# Reshaping a nanobody against a Caulobacter DUF1801 protein

The target is a DUF1801 domain-containing protein from Caulobacter.

Target sequence: MVQSRAANVDDFMQEVAPERRPALDQLRTLCLRAFGPESECMAFGMPAYGPPKLPWIAFNSQKQHIAFYVGQTAMEAFSARLADIDHGKGCVRWRRPDKMDFDLIADMLEHVRLRTKQDPA

Starting nanobody, numbered sequentially along its chain: EVQLVESGGGTVQPGGSLRLSCEVSGTIGSFGAAGWDRQAPGKQRELVATIFSNGGTAYADSVKGRFAISRDKDKNTVYLEMNNLKPEDTAVYYCDVVYWDPDLETFGQSWGQGTQVTVSS

Predicted structure:
Amino acid sequence: MVQSRAANVDDFMQEVAPERRPALDQLRTLCLRAFGPESECMAFGMPAYGPPKLPWIAFNSQKQHIAFYVGQTAMEAFSARLADIDHGKGCVRWRRPDKMDFDLIADMLEHVRLRTKQDPA
Amino acid sequence: EVQLVESGGGTVQPGGSLRLSCEVSGTIGSFGAAGWDRQAPGKQRELVATIFSNGGTAYADSVKGRFAISRDKDKNTVYLEMNNLKPEDTAVYYCDVVYWDPDLETFGQSWGQGTQVTVSS
Repeated sequence: MVQSRAANVDDFMQEVAPERRPALDQLRTLCLRAFGPESECMAFGMPAYGPPKLPWIAFNSQKQHIAFYVGQTAMEAFSARLADIDHGKGCVRWRRPDKMDFDLIADMLEHVRLRTKQDPA
Repeated sequence: EVQLVESGGGTVQPGGSLRLSCEVSGTIGSFGAAGWDRQAPGKQRELVATIFSNGGTAYADSVKGRFAISRDKDKNTVYLEMNNLKPEDTAVYYCDVVYWDPDLETFGQSWGQGTQVTVSS
């Protein structure tokens, strides 16, 4: 697992490869939309969203792929849509940024958001 | 498997001091945070102190200035130094650690079994 020493996500984005940056910027935009700017932090050397001690989700630019970490509950809930996508027990992987499925990512983020009860009254 | 063992609890007079220890055993990926909660009989469990991987700390208002959390990376142990103890500090104290679980590709959290602290005349 690649671990950045960046103090914040803005600095992290300056470190990533230029060919991945537009896709990672879009991923960040979706995360900020789902959880708000106050949820954004660096955890375990990667951008993360949620409480600083125990974030709900994270993403990273790994050596060979972009990784999206959403937790097992979301991975199980979306297993049918993940069937033909490279994934592990807790992450979805894309070797090519142009293959990233942002509709799937948005739906997974909404699923996590509803579980955290982030809806305003 | 990550296991936590608390020690250092006991009975002390008001104004006294205790040091709780939490030894973390097992294999963890990256350390993210550790902390202590407490629960008095008939009361809700409350967060007492947190230490983050960057060395930052946070405390409940009721213990600020009296309690200090620290971590010894070499011994993989988290400490809670409790000074100027009061009867309202009587509780079971639970430690926890937050880490990266490389097998599940998510944030892991483990809790200890608790250690009793009693402050009585």

All structures and binding outcomes here are computed predictions, not measurements.

## CDR2 and the long CDR3 loop

In round 1, the nanobody mutations Phe52Leu + Gln109Phe rank far below the starting design. In CDR2, Phe52 originally rests against target Pro52 and Lys53, while Gln109 in CDR3 only grazes target Leu54. The variant cannot be placed reliably on the target. Losing the aromatic ring at 52 is a plausible cause, though added bulk at 109 could also matter.

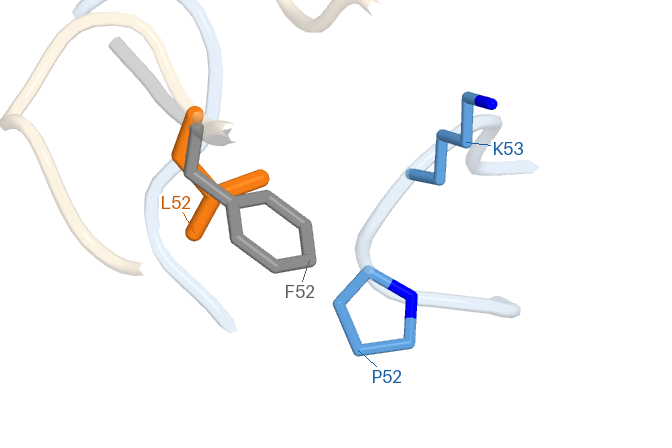
Phe52Leu laid onto the earlier design's pose, with the old side chain gray, the new one orange, and target Pro52 and Lys53 blue. Throughout, dashed lines are the polar contacts of just the one model drawn; the text counts only contacts that most of the models share.

Round 2 tries Gly32Tyr + Trp100Leu + Glu105Met, and computed binding drops sharply. Tyr32 adds CDR1 contacts around target Phe44, but Leu100 lacks the tryptophan's reach to target Met46 and Tyr69. Met105 gives up a salt bridge to target Arg93 and hydrogen bonds to the backbone of target Lys89 and Gly90. These losses probably outweigh the new packing.

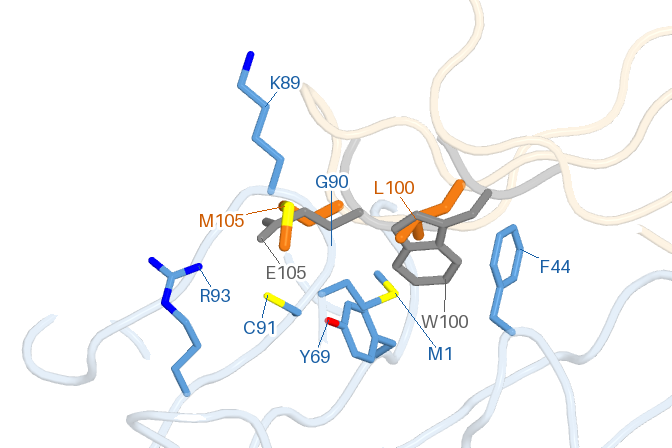
Trp100Leu + Glu105Met, with target residues including Phe44, Tyr69 and Arg93.

## Around target Lys53

With Thr50Asp + Asp96Thr, round 3 is expected to give a weaker binder. The salt bridge to target Lys53 moves from binder position 96 in CDR3 to position 50 in CDR2, leaving Thr96 in marginal contact. The charge pairing survives, so the result suggests that the acid's placement matters.

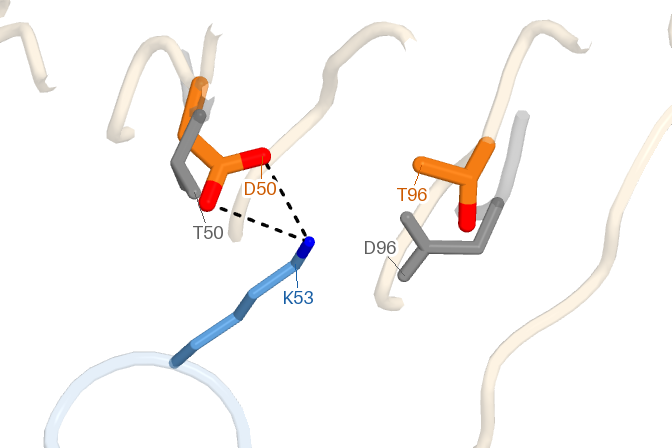
Thr50Asp + Asp96Thr beside target Lys53.

Ser30Tyr + Gly35Glu, in round 4, reduces predicted binding. In CDR1, Tyr30 keeps the serine's hydrogen bond to target Gln3 and adds packing there and on target Met1 and Phe44. Glu35 forms a salt bridge with target Lys53, while binder Thr50 loses contact with that lysine. These mostly added contacts do not explain the decline, although another acid near binder Asp96 may be costly.

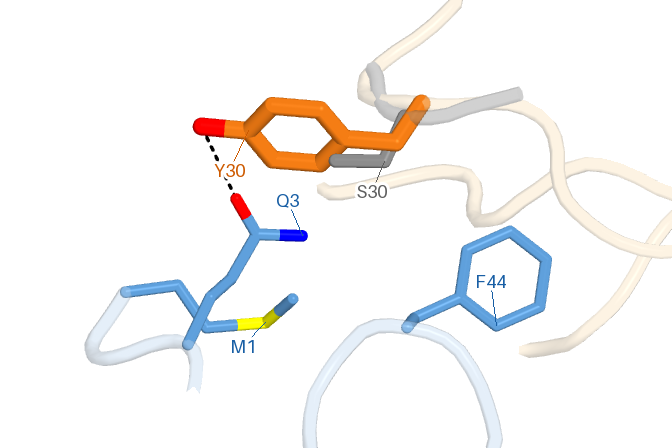
Ser30Tyr with target Met1, Gln3 and Phe44.

Round 5 brings Asp96Glu + Glu105Trp + Phe107Ala, which ranks much lower. No dependable complex emerges, so only the old contacts offer clues. These CDR3 mutations lengthen the acid paired with target Lys53, remove the acid paired with target Arg93, and strip away a ring lying against target Phe44 and Pro55. Any of them could be responsible.

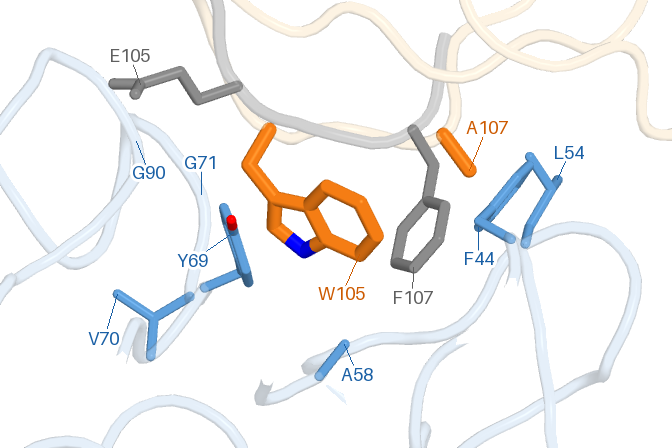
Glu105Trp + Phe107Ala, with target residues including Phe44, Tyr69 and Gly90.

In round 6, Thr50Ile + Phe52Tyr is expected to reduce affinity greatly. Ile50 still touches target Lys53, but Tyr52 loses that contact and keeps only target Pro52. Elsewhere, binder Ser30 loses its hydrogen bond to target Gln3, and Trp100 parts from target Met46. Even modest CDR2 changes seem able to disturb the wider fit.

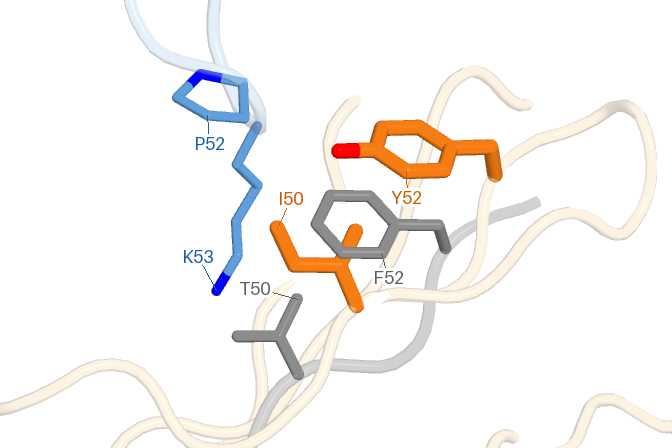
Thr50Ile + Phe52Tyr next to target Pro52 and Lys53.

Round 7 combines Asp96Glu + Glu105Arg, and predicted binding falls steeply. The variant has no trustworthy docked position. Arg105 puts a positive charge where glutamate paired with target Arg93, near target Lys89, so repulsion is a reasonable guess. The longer acid at 96 may also meet target Lys53 poorly. The starting design remains the running best.

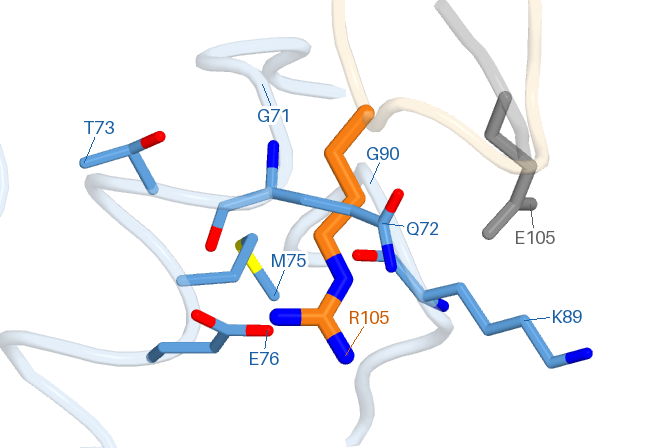
Glu105Arg laid onto the earlier design's pose, with target residues including Gln72, Lys89 and Gly90.

## CDR1, CDR3 and target Phe44

Round 8 tries Gly32Asn + Thr106Ser, and computed binding goes up. Gly32 merely brushes target Phe44, whereas Asn32 hydrogen-bonds to the backbone of target Phe44 and Lys53. A small amide suits the exposed peptide groups of loops, making this the likelier source of the gain. Ser106 loses the threonine's faint contact with target Gly71. Binder Leu104 now meets target Gln72, and Ser30 loses its bond to target Gln3. Both mutations enter the running best.

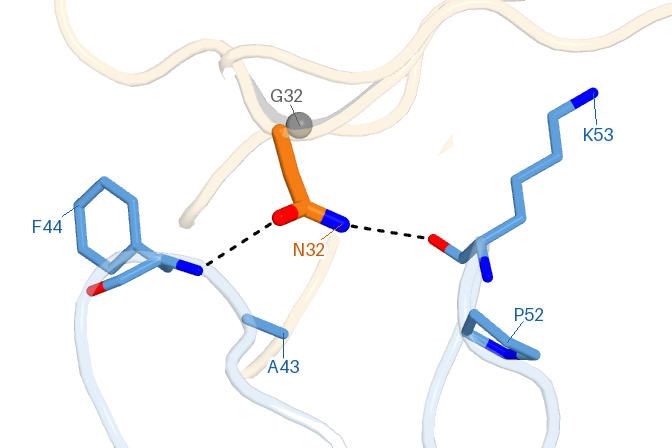
Gly32Asn among target Ala43, Phe44, Pro52 and Lys53.

Ser53Ala + Trp100Leu + Leu104Thr ranks higher in round 9, and all three are carried forward. Binder position 53 has no stable contact before or after. Leu100 keeps target Met1, Phe44 and Tyr69 but gives up Met46. Thr104 retains the contact with target Gln72 and a main-chain hydrogen bond to Gly90, and also reaches target Lys89.

Neighbors shift too. Binder Asn32 gains a bond to the backbone of target Pro52, and Phe107 gains target Ile57 and Ala58, while Glu105 loses target Tyr69 and its bonds to the target backbone. No single mutation can take the credit, but leucine at 100, also present in round 2, is evidently acceptable in this setting.

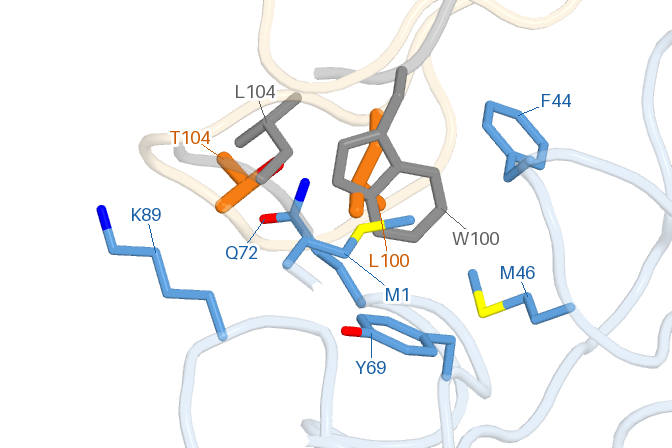
Trp100Leu + Leu104Thr, with target residues including Phe44, Met46, Gln72 and Lys89.

Round 10, Ala34Phe + Tyr99Leu, leaves predicted binding essentially unchanged. Position 34 loses a faint contact with target Lys53, and position 99 only skims target Phe44 with either side chain. Contacts elsewhere in CDR3 come and go. Both sites appear peripheral, and neither mutation is kept.

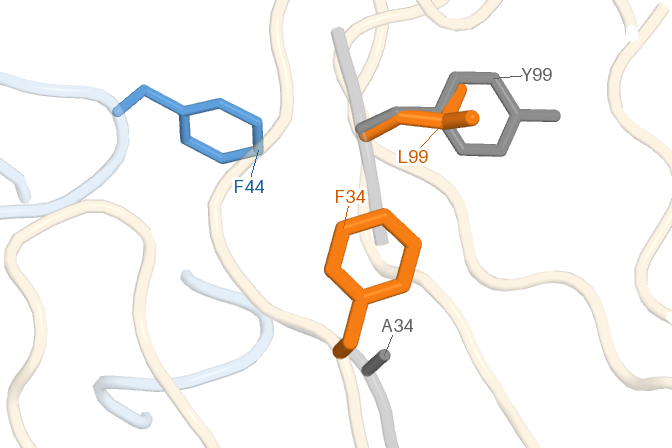
Ala34Phe + Tyr99Leu with target Phe44.

## The CDR3 tip

In round 11, Ala34Pro + Glu105Ile is expected to make a far weaker binder. The modeled complex is too uncertain to read. Glu105 in the running best touches target Cys91 and pairs with target Arg93, a salt bridge that isoleucine cannot form. Proline may also distort the binder's backbone at 34, even though phenylalanine seems tolerated there.

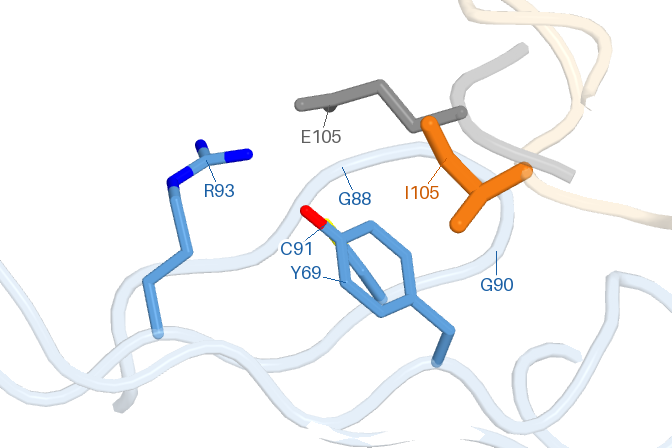
Glu105Ile, with target residues including Gly90, Cys91 and Arg93.

Round 12 makes Ala33Thr + Ser106Thr, and the design ranks far lower. Ala33 sits against target Lys53, but Thr33 hardly reaches it. Binder Thr50 and Phe52 also lose that lysine, and Phe52 loses target Pro52. Position 106 makes only glancing contacts either way and is returning to its starting residue. The branched side chain at 33 is therefore the stronger suspect, perhaps because it crowds the space around the lysine.

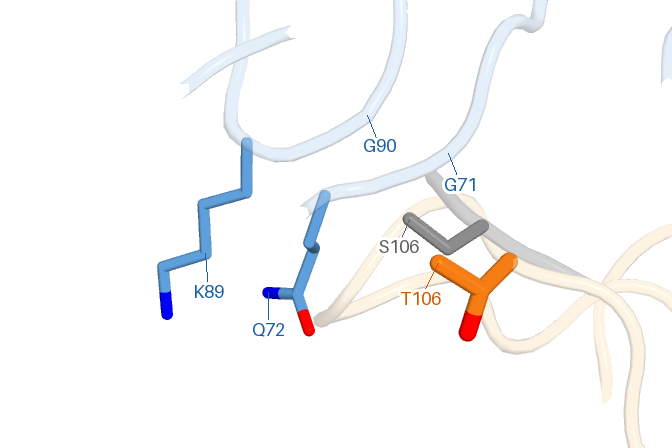
Ser106Thr near target Gly71, Gln72, Lys89 and Gly90.

## The target's N-terminus and nearby nonpolar surface

Ser30Ile + Gly108Ala, in round 13, is expected to enhance affinity and becomes the running best. Where Ser30 only skims target Met1, Gln3 and Phe44, Ile30 settles against them, a natural match for the nonpolar methionine and phenylalanine. Binder Glu105 gains target Gly90, while Thr104 loses target Lys89. Position 108 has no lasting contact, though alanine might stiffen CDR3. Tyr30 reaches the same patch in round 4, so covering it does not guarantee a gain.

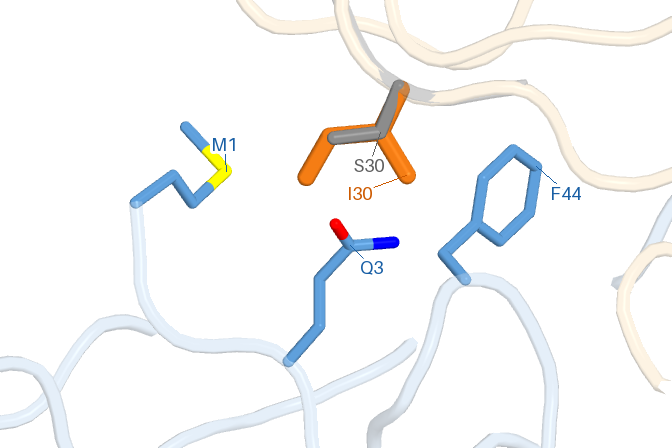
Ser30Ile with target Met1, Gln3 and Phe44.

With Asp96Phe + Tyr99Phe + Phe107Tyr in round 14, predicted binding is greatly reduced. Phe96 touches target Lys53 but cannot balance its charge, and binder Ala33 and Thr50 lose contact with it. Position 99 stays marginal, while Tyr107 keeps most of its packing and adds a hydrogen bond to the backbone of target Ala58. The lost salt bridge probably outweighs that addition.

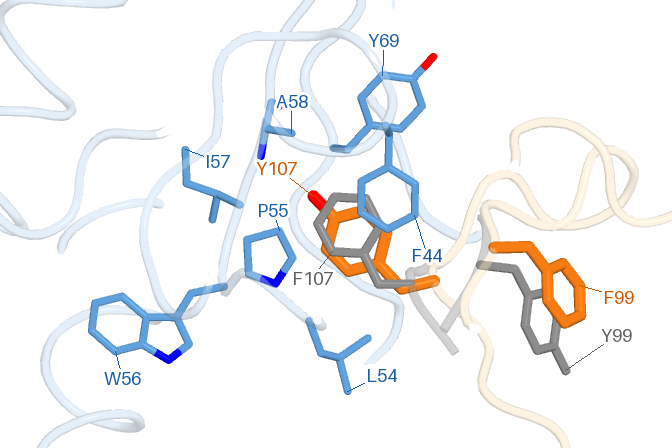
Tyr99Phe + Phe107Tyr, with target residues including Phe44, Pro55, Ala58 and Tyr69.

Round 15 tries Asn32Gly + Thr104Tyr, and computed binding goes down sharply. Glycine removes the hydrogen bonds to the backbone of target Phe44, Pro52 and Lys53. Tyr104 keeps the threonine's contacts and adds target Lys89, but binder Leu100, Glu105 and Phe107 each lose some packing. Together with round 8, this points to Asn32 as important, although neither round changes it alone.

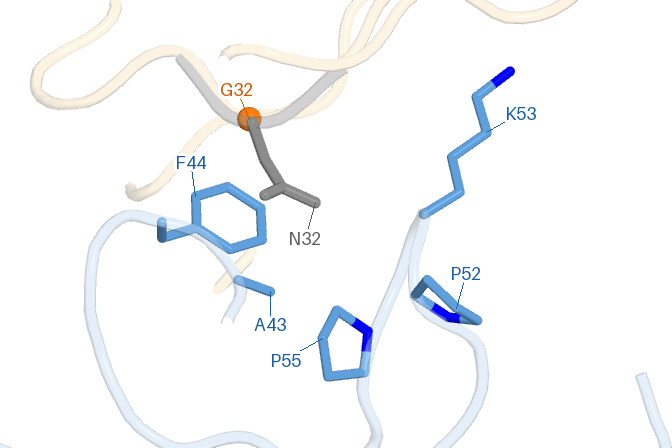
Asn32Gly among target Ala43, Phe44, Pro52, Lys53 and Pro55.

## The whole interface

The overall best design comes from round 13 and ranks far above the start, with a confidently predicted interface. It carries Ser30Ile + Gly32Asn + Ser53Ala + Trp100Leu + Leu104Thr + Thr106Ser + Gly108Ala.

Final sequence: EVQLVESGGGTVQPGGSLRLSCEVSGTIGIFNAAGWDRQAPGKQRELVATIFANGGTAYADSVKGRFAISRDKDKNTVYLEMNNLKPEDTAVYYCDVVYLDPDTESFAQSWGQGTQVTVSS

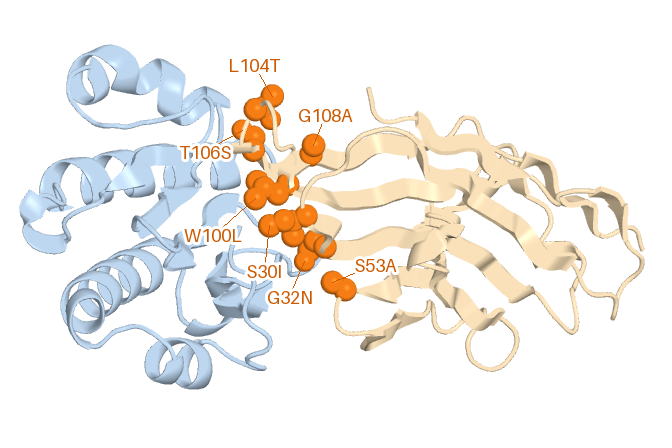
The final complex, with the target pale blue, the binder pale orange and side chains that differ from the start as orange spheres.

The predictions favor a binder that surrounds target Lys53 with a short acid at 96, a small alanine at 33, and threonine and phenylalanine at 50 and 52. They also favor asparagine at 32 to bond with the target's loop backbone, and glutamate at 105 to pair with target Arg93. Nonpolar binder residues Ile30, Val98, Leu100 and Phe107 cover the surface around target Phe44, while the main chain at 104 bonds to target Gly90.

The changes to avoid, judging from mutations tried in combination, are replacing the acids at 96 and 105, returning 32 to glycine, and adding bulk or extra charge around target Lys53. New packing tends to accompany better predicted binding only when that lysine's surroundings and both salt bridges stay intact.